The starting design was a 77-residue minibinder whose first strand paired with a strand of its target, the RmlD-like substrate binding domain-containing protein from Thermoplasma. All structures and binding outcomes here were computed predictions, and none was measured.

Target sequence: MTNAKPENALAAIGIARKELDADRYILISSDLVYTPSNDPKAEDSRTEPITDEGRIFLTAESLMNQERDAIFRTGFIIGLCSVNLYTNVLNMVRSGMRLSLSKSTIRNFIRNADLSSFIMRSIERNISGVYNVASDASTAYDFAKRLCDMAGLKCTLEDSGEDLGNYTMDTSRSLKTFGMRPMSVFEGYTISGSFDLR

Starting binder: RPRPVILFPSVNEDGDVNVLVYDYDEETDEVHLRRITIDGDDGEPLVPEITIPADDIEELIIERLDGGVVVVRIRRR

This is the structural model for those sequences.
Amino acid sequence: MTNAKPENALAAIGIARKELDADRYILISSDLVYTPSNDPKAEDSRTEPITDEGRIFLTAESLMNQERDAIFRTGFIIGLCSVNLYTNVLNMVRSGMRLSLSKSTIRNFIRNADLSSFIMRSIERNISGVYNVASDASTAYDFAKRLCDMAGLKCTLEDSGEDLGNYTMDTSRSLKTFGMRPMSVFEGYTISGSFDLR
Amino acid sequence: RPRPVILFPSVNEDGDVNVLVYDYDEETDEVHLRRITIDGDDGEPLVPEITIPADDIEELIIERLDGGVVVVRIRRR
Repeated sequence: MTNAKPENALAAIGIARKELDADRYILISSDLVYTPSNDPKAEDSRTEPITDEGRIFLTAESLMNQERDAIFRTGFIIGLCSVNLYTNVLNMVRSGMRLSLSKSTIRNFIRNADLSSFIMRSIERNISGVYNVASDASTAYDFAKRLCDMAGLKCTLEDSGEDLGNYTMDTSRSLKTFGMRPMSVFEGYTISGSFDLR
Repeated sequence: RPRPVILFPSVNEDGDVNVLVYDYDEETDEVHLRRITIDGDDGEPLVPEITIPADDIEELIIERLDGGVVVVRIRRR
């Protein structure tokens, strides 16, 4: 997917740290830092990424201080904002374009509002450490198909053939620490939702 | 009280690494948004910085896109 170099993550975060002089950082990381396997990954599971993107996120994590900073590992962030998997499905339906999505790679999902709630609670309660945050695990293909079925939309989907394995996370630490269970990305959607930046 | 900064890294299709920065300034009660992009060789930040009074923010929405995006819902007054 990408050919970005991990040293560029060091440079970008280094610039941010020098310019901002912040006492505490909250890093939004990725399930791609994990070595894929069928066992749900806890935060102490092996982090030997098989993708360049995973290596970039893992490098970003190495610059954090886990005693002071918070690291949130998630997957696809879903919501009614600009461009994400949910809006790509909607655009495909409106334009008649075909989406190529993996039927094999299992990734984690979280609603953008739920991720924001974890972040805000970390700020409010000064909670540091590494946390898996997600509501569901699924292939992107199955997510898109299920979203289309729920909305009563005709979808043109094809299997990308990509198989990076299973990234399913164990989220029990975040539930215990934050007392929050994110809503399933397969529940509670409305087609009429929108965001207006004024 | 600690001044938290949210870092939201992403990688775009061209291989650029972006870090979106959400910075709440307690002294001014404002949110500063900026993006730092490293496009291979020199790493100069791509600004602009956007400043939003915190009282105007109804909801913080975080999205991961090419270039890293934080979406802010602004309360109408």

Binder V5 and L7 made backbone hydrogen bonds along target R24, I26 and I28. Binder V17, V19, I36 and I38 covered the target helix spanning N8 to E19, where binder R34 formed a salt bridge with target E19. The binder's sixth strand lay against target V83, N112, L115 and S116.

With V19S+I62E, predicted affinity fell sharply, and the starting design remained the incumbent, the best so far. Binder V19 had rested on target A12, and binder I62 on target L115. The mutant could not be placed reliably, perhaps because polar groups are costly to bury against these nonpolar helix residues.

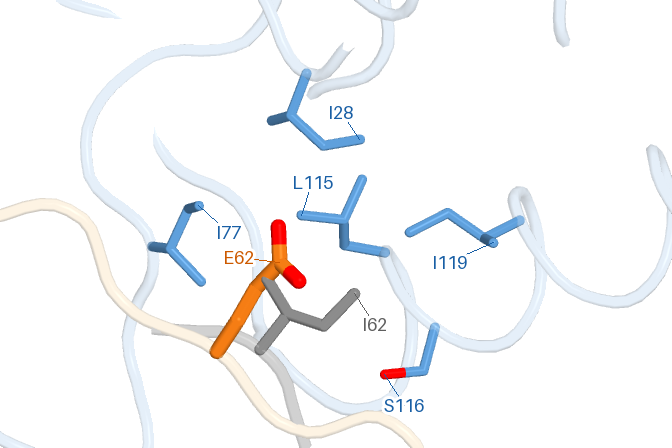
I62E near target I77, L115 and S116, with the old side chain gray, the new one orange and target residues blue. The close-ups each come from a single predicted structure, whose polar contacts are dashed; the text counts only contacts that most of the models share.

Given E26R+L65D, the binder was expected to bind better, and both edits were kept. Binder loop position 26 had no persistent target contact in either form, while D65 lay against target V83 as the leucine had. These contacts did not explain the gain.

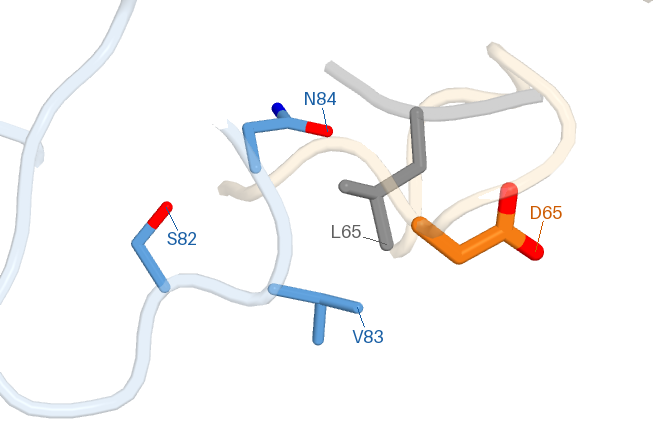
L65D beside target S82, V83 and N84.

The P2E+E49R mutant was modelled as a weaker binder than the incumbent and was dropped. Binder P2 had grazed target D23, and glutamate brought a like charge close to that loop residue. Binder position 49 made no lasting contact before or after. Neither edit could be blamed individually.

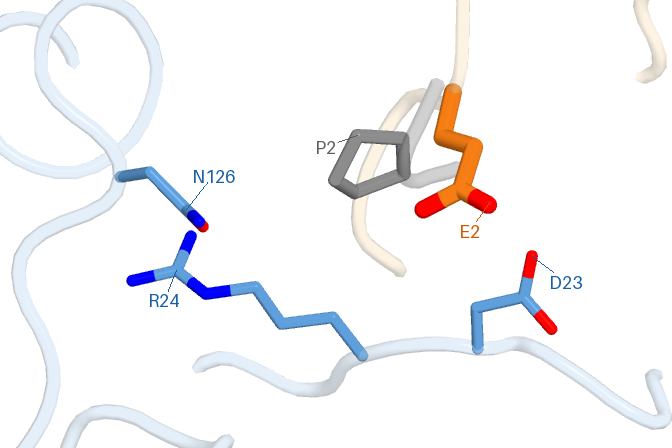
P2E near target D23, R24 and N126.

With R34I+R64E+D65L, affinity was predicted to decrease, so the incumbent stood. Binder position 34 lost its light touch on target L20. In the sixth strand, binder E64 gained a backbone hydrogen bond to target V83, but L65 only skimmed that valine and binder E63 left target S82. New contacts elsewhere apparently did not compensate.

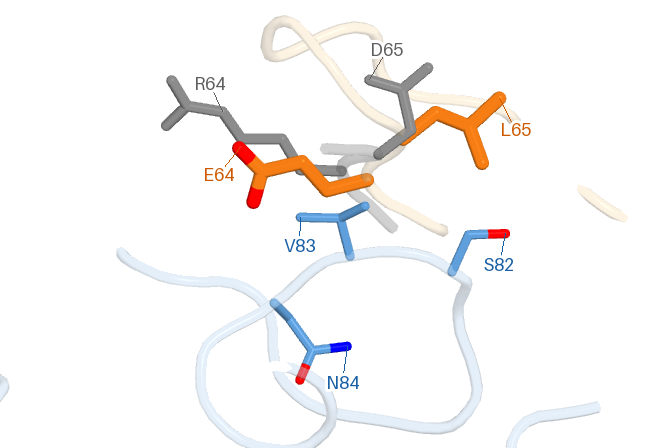
R64E and D65L with target S82, V83 and N84.

A binder given P9S+E13R+D23S+R64M was expected to bind far worse and was discarded. Binder P9 had sat on target L27 and F57, and binder D23 on target L20, whereas the other two positions made only glancing contact. The mutant had no dependable placement, leaving the cause unresolved.

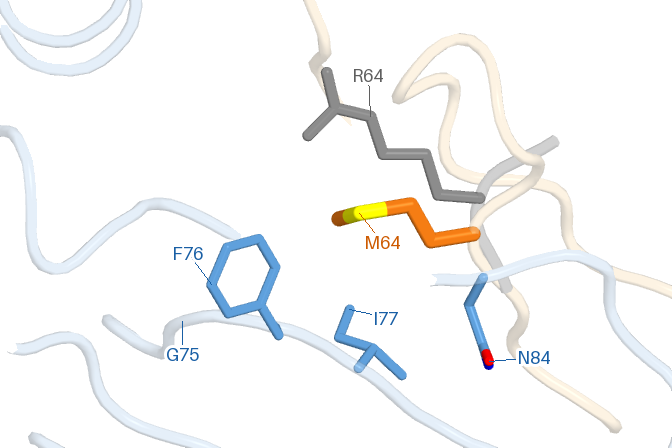
R64M among target G75, F76, I77 and N84.

The P2E+E13P+Y24H+G40A mutant was the stronger binder by prediction and became the incumbent. In the binder's loops, E2 brushed target D23, R24 and N126, P13 stayed near target T2, and A40 near target K5 and N8. Binder H24, like the tyrosine, had no stable contact. Such marginal contacts offered no explanation, although glutamate at position 2 was evidently tolerable.

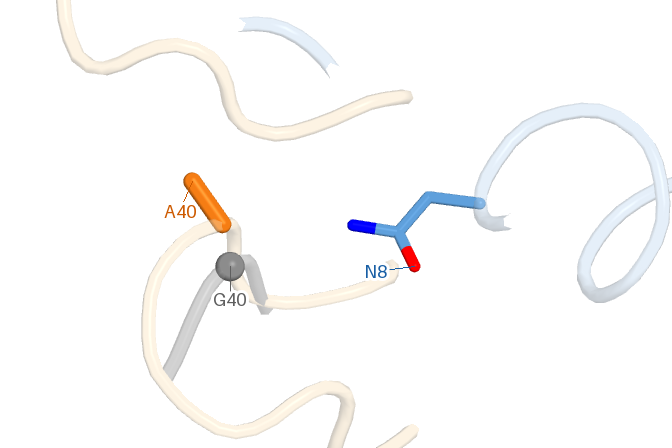
G40A beside target N8.

With I6M+L7W+I36M, computed affinity dropped steeply, and the edits were rejected. In the paired strand, binder I6 had lain against target I26 and I119, and binder L7 against target Y25 and M64. Binder I36 had covered target A12, I15 and A16. No reliable complex emerged. All three replacements were hydrophobic, suggesting that shape mattered too: tryptophan is bulky, and methionine is flexible and unbranched.

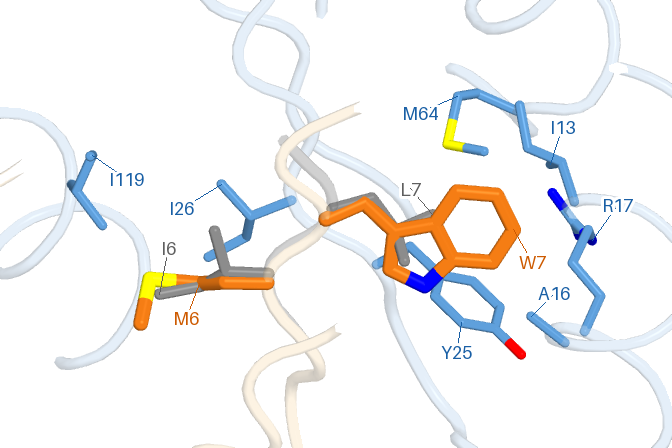
L7W and I6M with target Y25, I26, M64 and I119.

Given R3Q+G15M+R34W, the binder was predicted to bind much worse, and the incumbent stayed. Binder W34 leaned on target L20 but lacked the arginine's salt bridge to target E19 and hydrogen bond to the target A16 backbone. Binder Q3 lost the hydrogen bonds to target D23, while M15 remained peripheral. The missing polar contacts plausibly contributed.

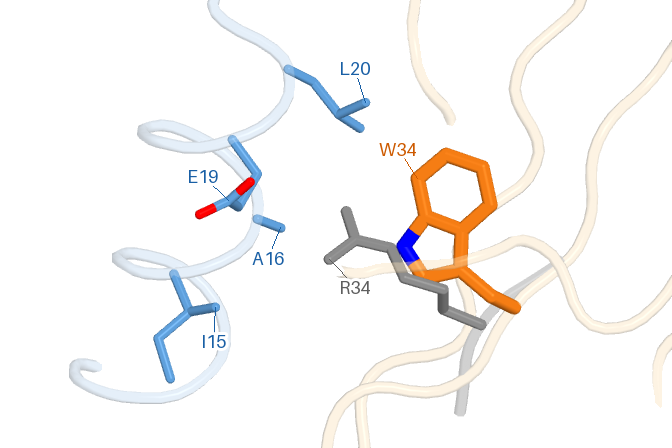
R34W against target I15, A16, E19 and L20.

The V21A+D23L mutant was computed to be the stronger binder and was carried forward. Both second-strand replacements touched target L20 only lightly. Nearby, binder R34 settled onto L20, giving up its bond to target A16, and binder V47 met target E19. A smaller side chain and the removal of a charge may have let the sheet fit this helix end better.

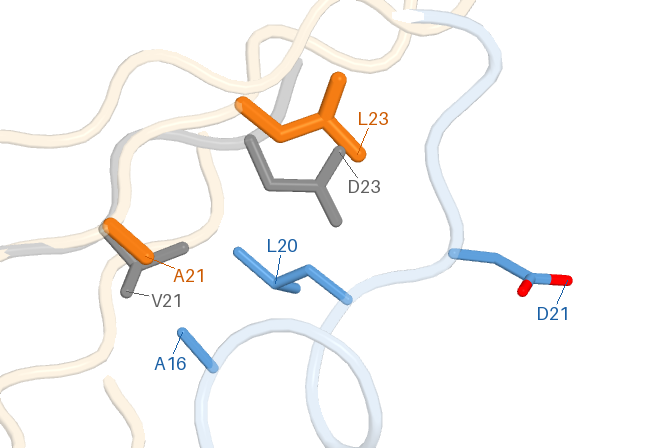
V21A and D23L near target A16, L20 and D21.

With E2D+I6L+L60V+D65N, predicted affinity stayed about the same, and nothing was adopted. Binder L6 kept the isoleucine's contacts with target I26 and I119, consistent with a site accepting either isomer. Binder D2 approached the like charge of target D23, N65 grazed target V83, and binder position 60 remained disengaged.

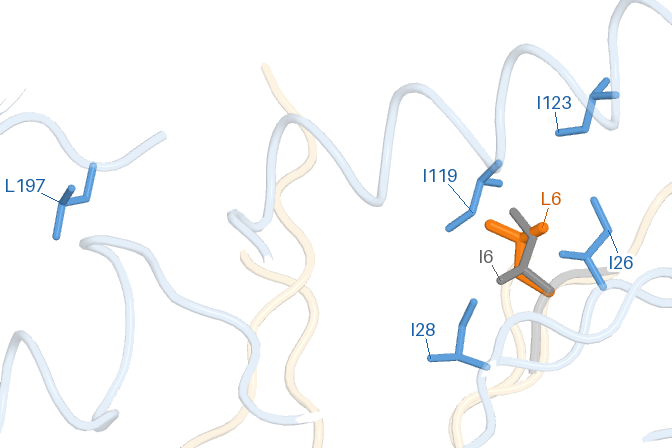
I6L among target I26, I28, I119 and I123.

A binder given P9L+E49R was expected to bind much as before, so the incumbent was retained. Binder position 9 kept target F57 but exchanged target L27 for I56. At binder position 49, a like-charge approach to target E19 became a salt bridge. The edits may have offset each other, or each may have mattered little.

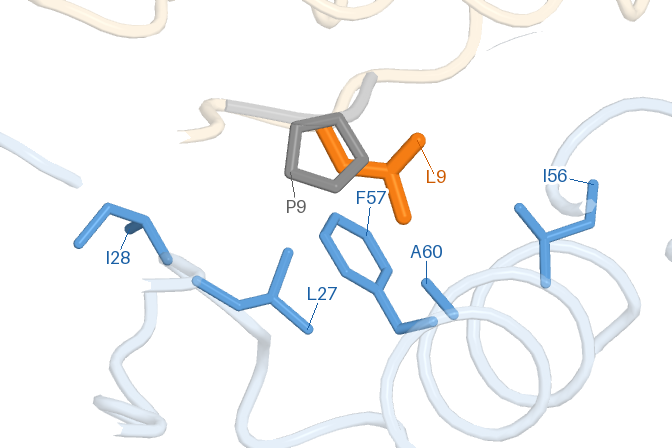
P9L with target L27, I56, F57 and A60.

The P13E+H24Y+L60I mutant was the weaker binder in the prediction and was set aside. Binder position 13 still only skimmed the target's N terminus, and positions 24 and 60 had no regular partner in either form. The contacts left the decline unexplained.

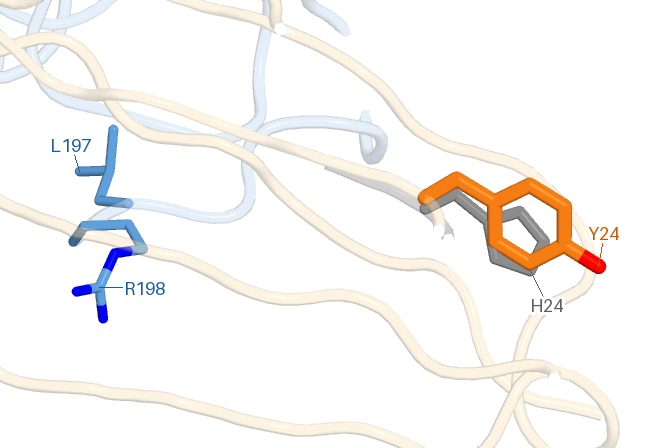
H24Y with target L197 and R198.

With V19L+R34Y+A40I, modelled affinity decreased, and the incumbent held. Binder L19 reached target I13 as well as A12, but binder V17, I38 and P45 each lost a contact with that helix, as though it had been pushed away. Binder Y34 kept target L20 without bridging to E19, and binder position 40 lost its backbone hydrogen bond to target K5. Any of these changes could have contributed.

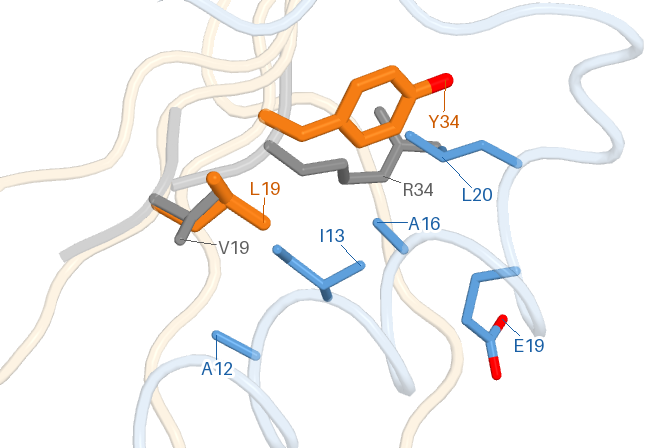
V19L and R34Y along target A12, I13, E19 and L20.

Given V5P+R26E, the binder was predicted to bind worse, and neither edit was kept. Binder P5 still nestled against target L20, A22 and Y25, but the backbone bond to target R24 disappeared, as did bonds from binder R3 to target D21 and D23. Proline has no amide hydrogen to donate, so frayed strand pairing was a likely cause. Binder position 26 stayed off the interface.

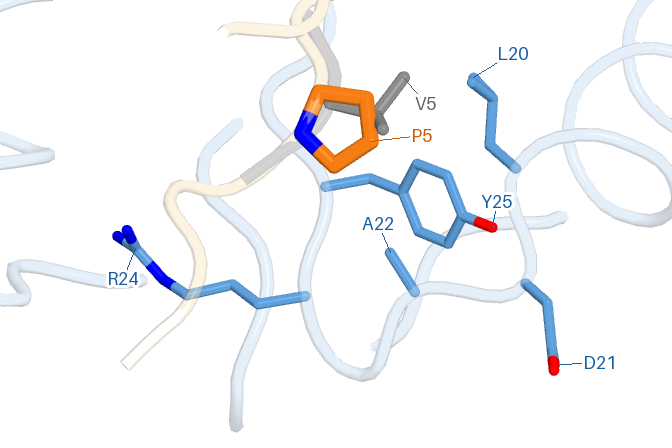
V5P beside target L20, A22, R24 and Y25.

The P4I+D29N+E49R mutant was modelled as the stronger binder and replaced the incumbent. Binder I4 added target I26 to the existing contact with I123, and binder R3 gained a backbone bond to target R24. Binder R49 again bridged to target E19, while binder N29 found no partner. Fuller strand pairing and complementary charge may both have helped.

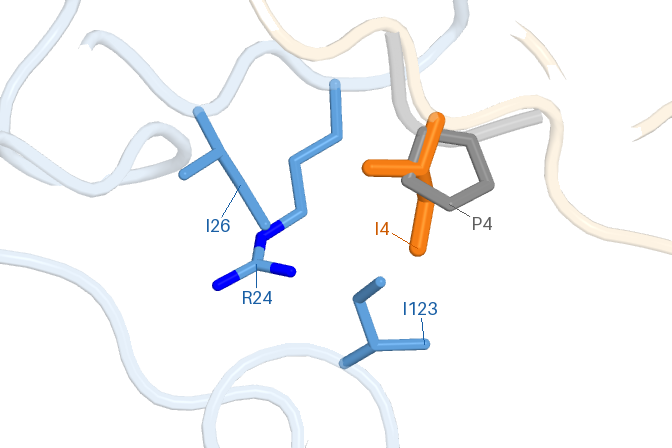
P4I with target R24, I26 and I123.

With P13H+G15Y+V47N+R64N, predicted affinity fell greatly, and the mutant was discarded. Binder Y15 gained packing against target N3 and A4, while H13 lost a faint contact. Binder N47 scarcely reached target I15, where valine had covered both I15 and E19. Binder N64 kept target I77 but lost F57 and the bonds to the target I28 and S29 backbone. Poorer nonpolar cover of the helix was one possible cause.

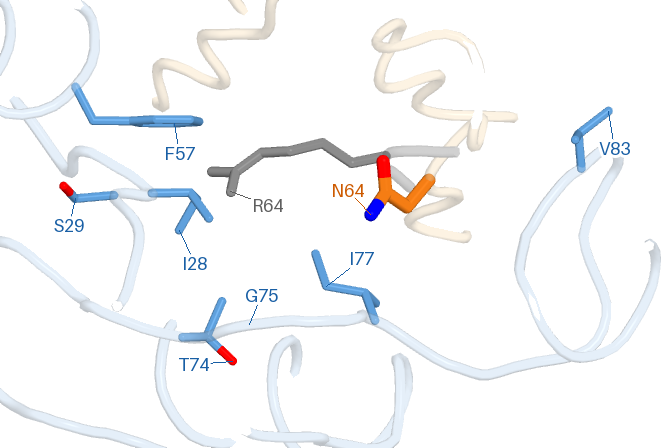
R64N among target I28, S29, F57 and I77.

A binder given I50L+L60I+R64P was expected to bind better and became the incumbent. Binder positions 50 and 60 had no sustained contact before or after. Binder P64 only brushed target I77, giving up the arginine's contacts with target I28, S29 and F57, while binder I62 gained a backbone hydrogen bond to target N112. The arginine thus seemed dispensable, but the contacts did not account for the improvement.

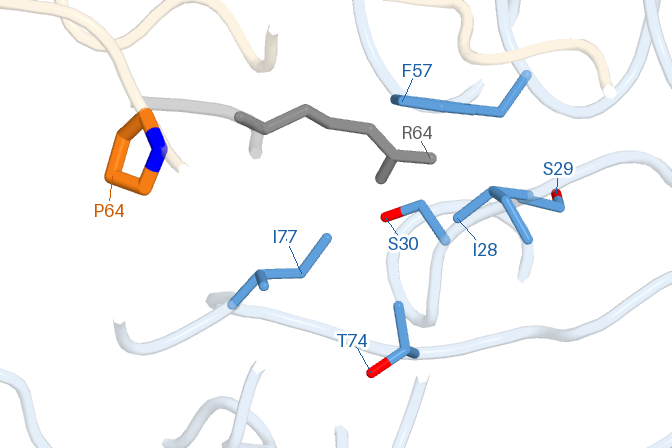
R64P among target I28, S29, F57 and I77.

That mutant was the best design overall, with a confidently modelled interface and far better predicted binding than the start. It carried P2E+P4I+E13P+V21A+D23L+Y24H+E26R+D29N+G40A+E49R+I50L+L60I+R64P+L65D.

Final binder: RERIVILFPSVNPDGDVNVLAYLHDRETNEVHLRRITIDADDGEPLVPRLTIPADDIEEIIIEPDDGGVVVVRIRRR

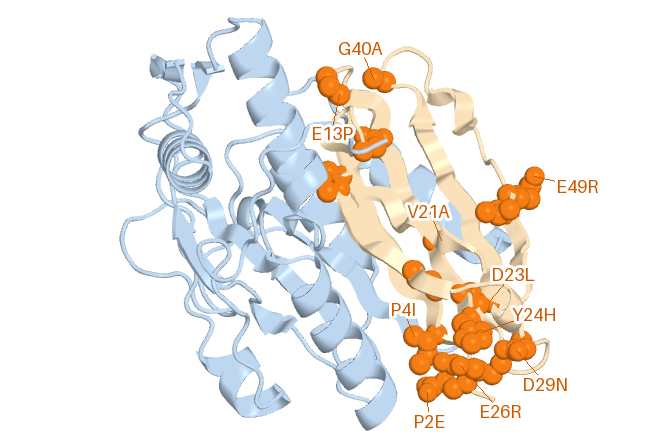
The final complex, with the target pale blue, the binder pale orange and side chains that differ from the start as orange spheres.

The predictions favored a binder whose residues 3 to 7 paired through the backbone with target D23 to I28. Branched aliphatic side chains suited binder positions 4 to 7, and P9 lay against target L27 and F57. Over the target's first helix, they favored compact nonpolar residues at binder positions 17, 19, 36, 38 and 47, with arginines at 34 and 49 facing target E19. Disfavored mutants included those with proline at binder position 5, tryptophan at 7, polar residues at 19, 47 or 62, or a hydrophobic or aromatic replacement for R34. Because every mutant combined several edits, these single-position preferences remained inferences.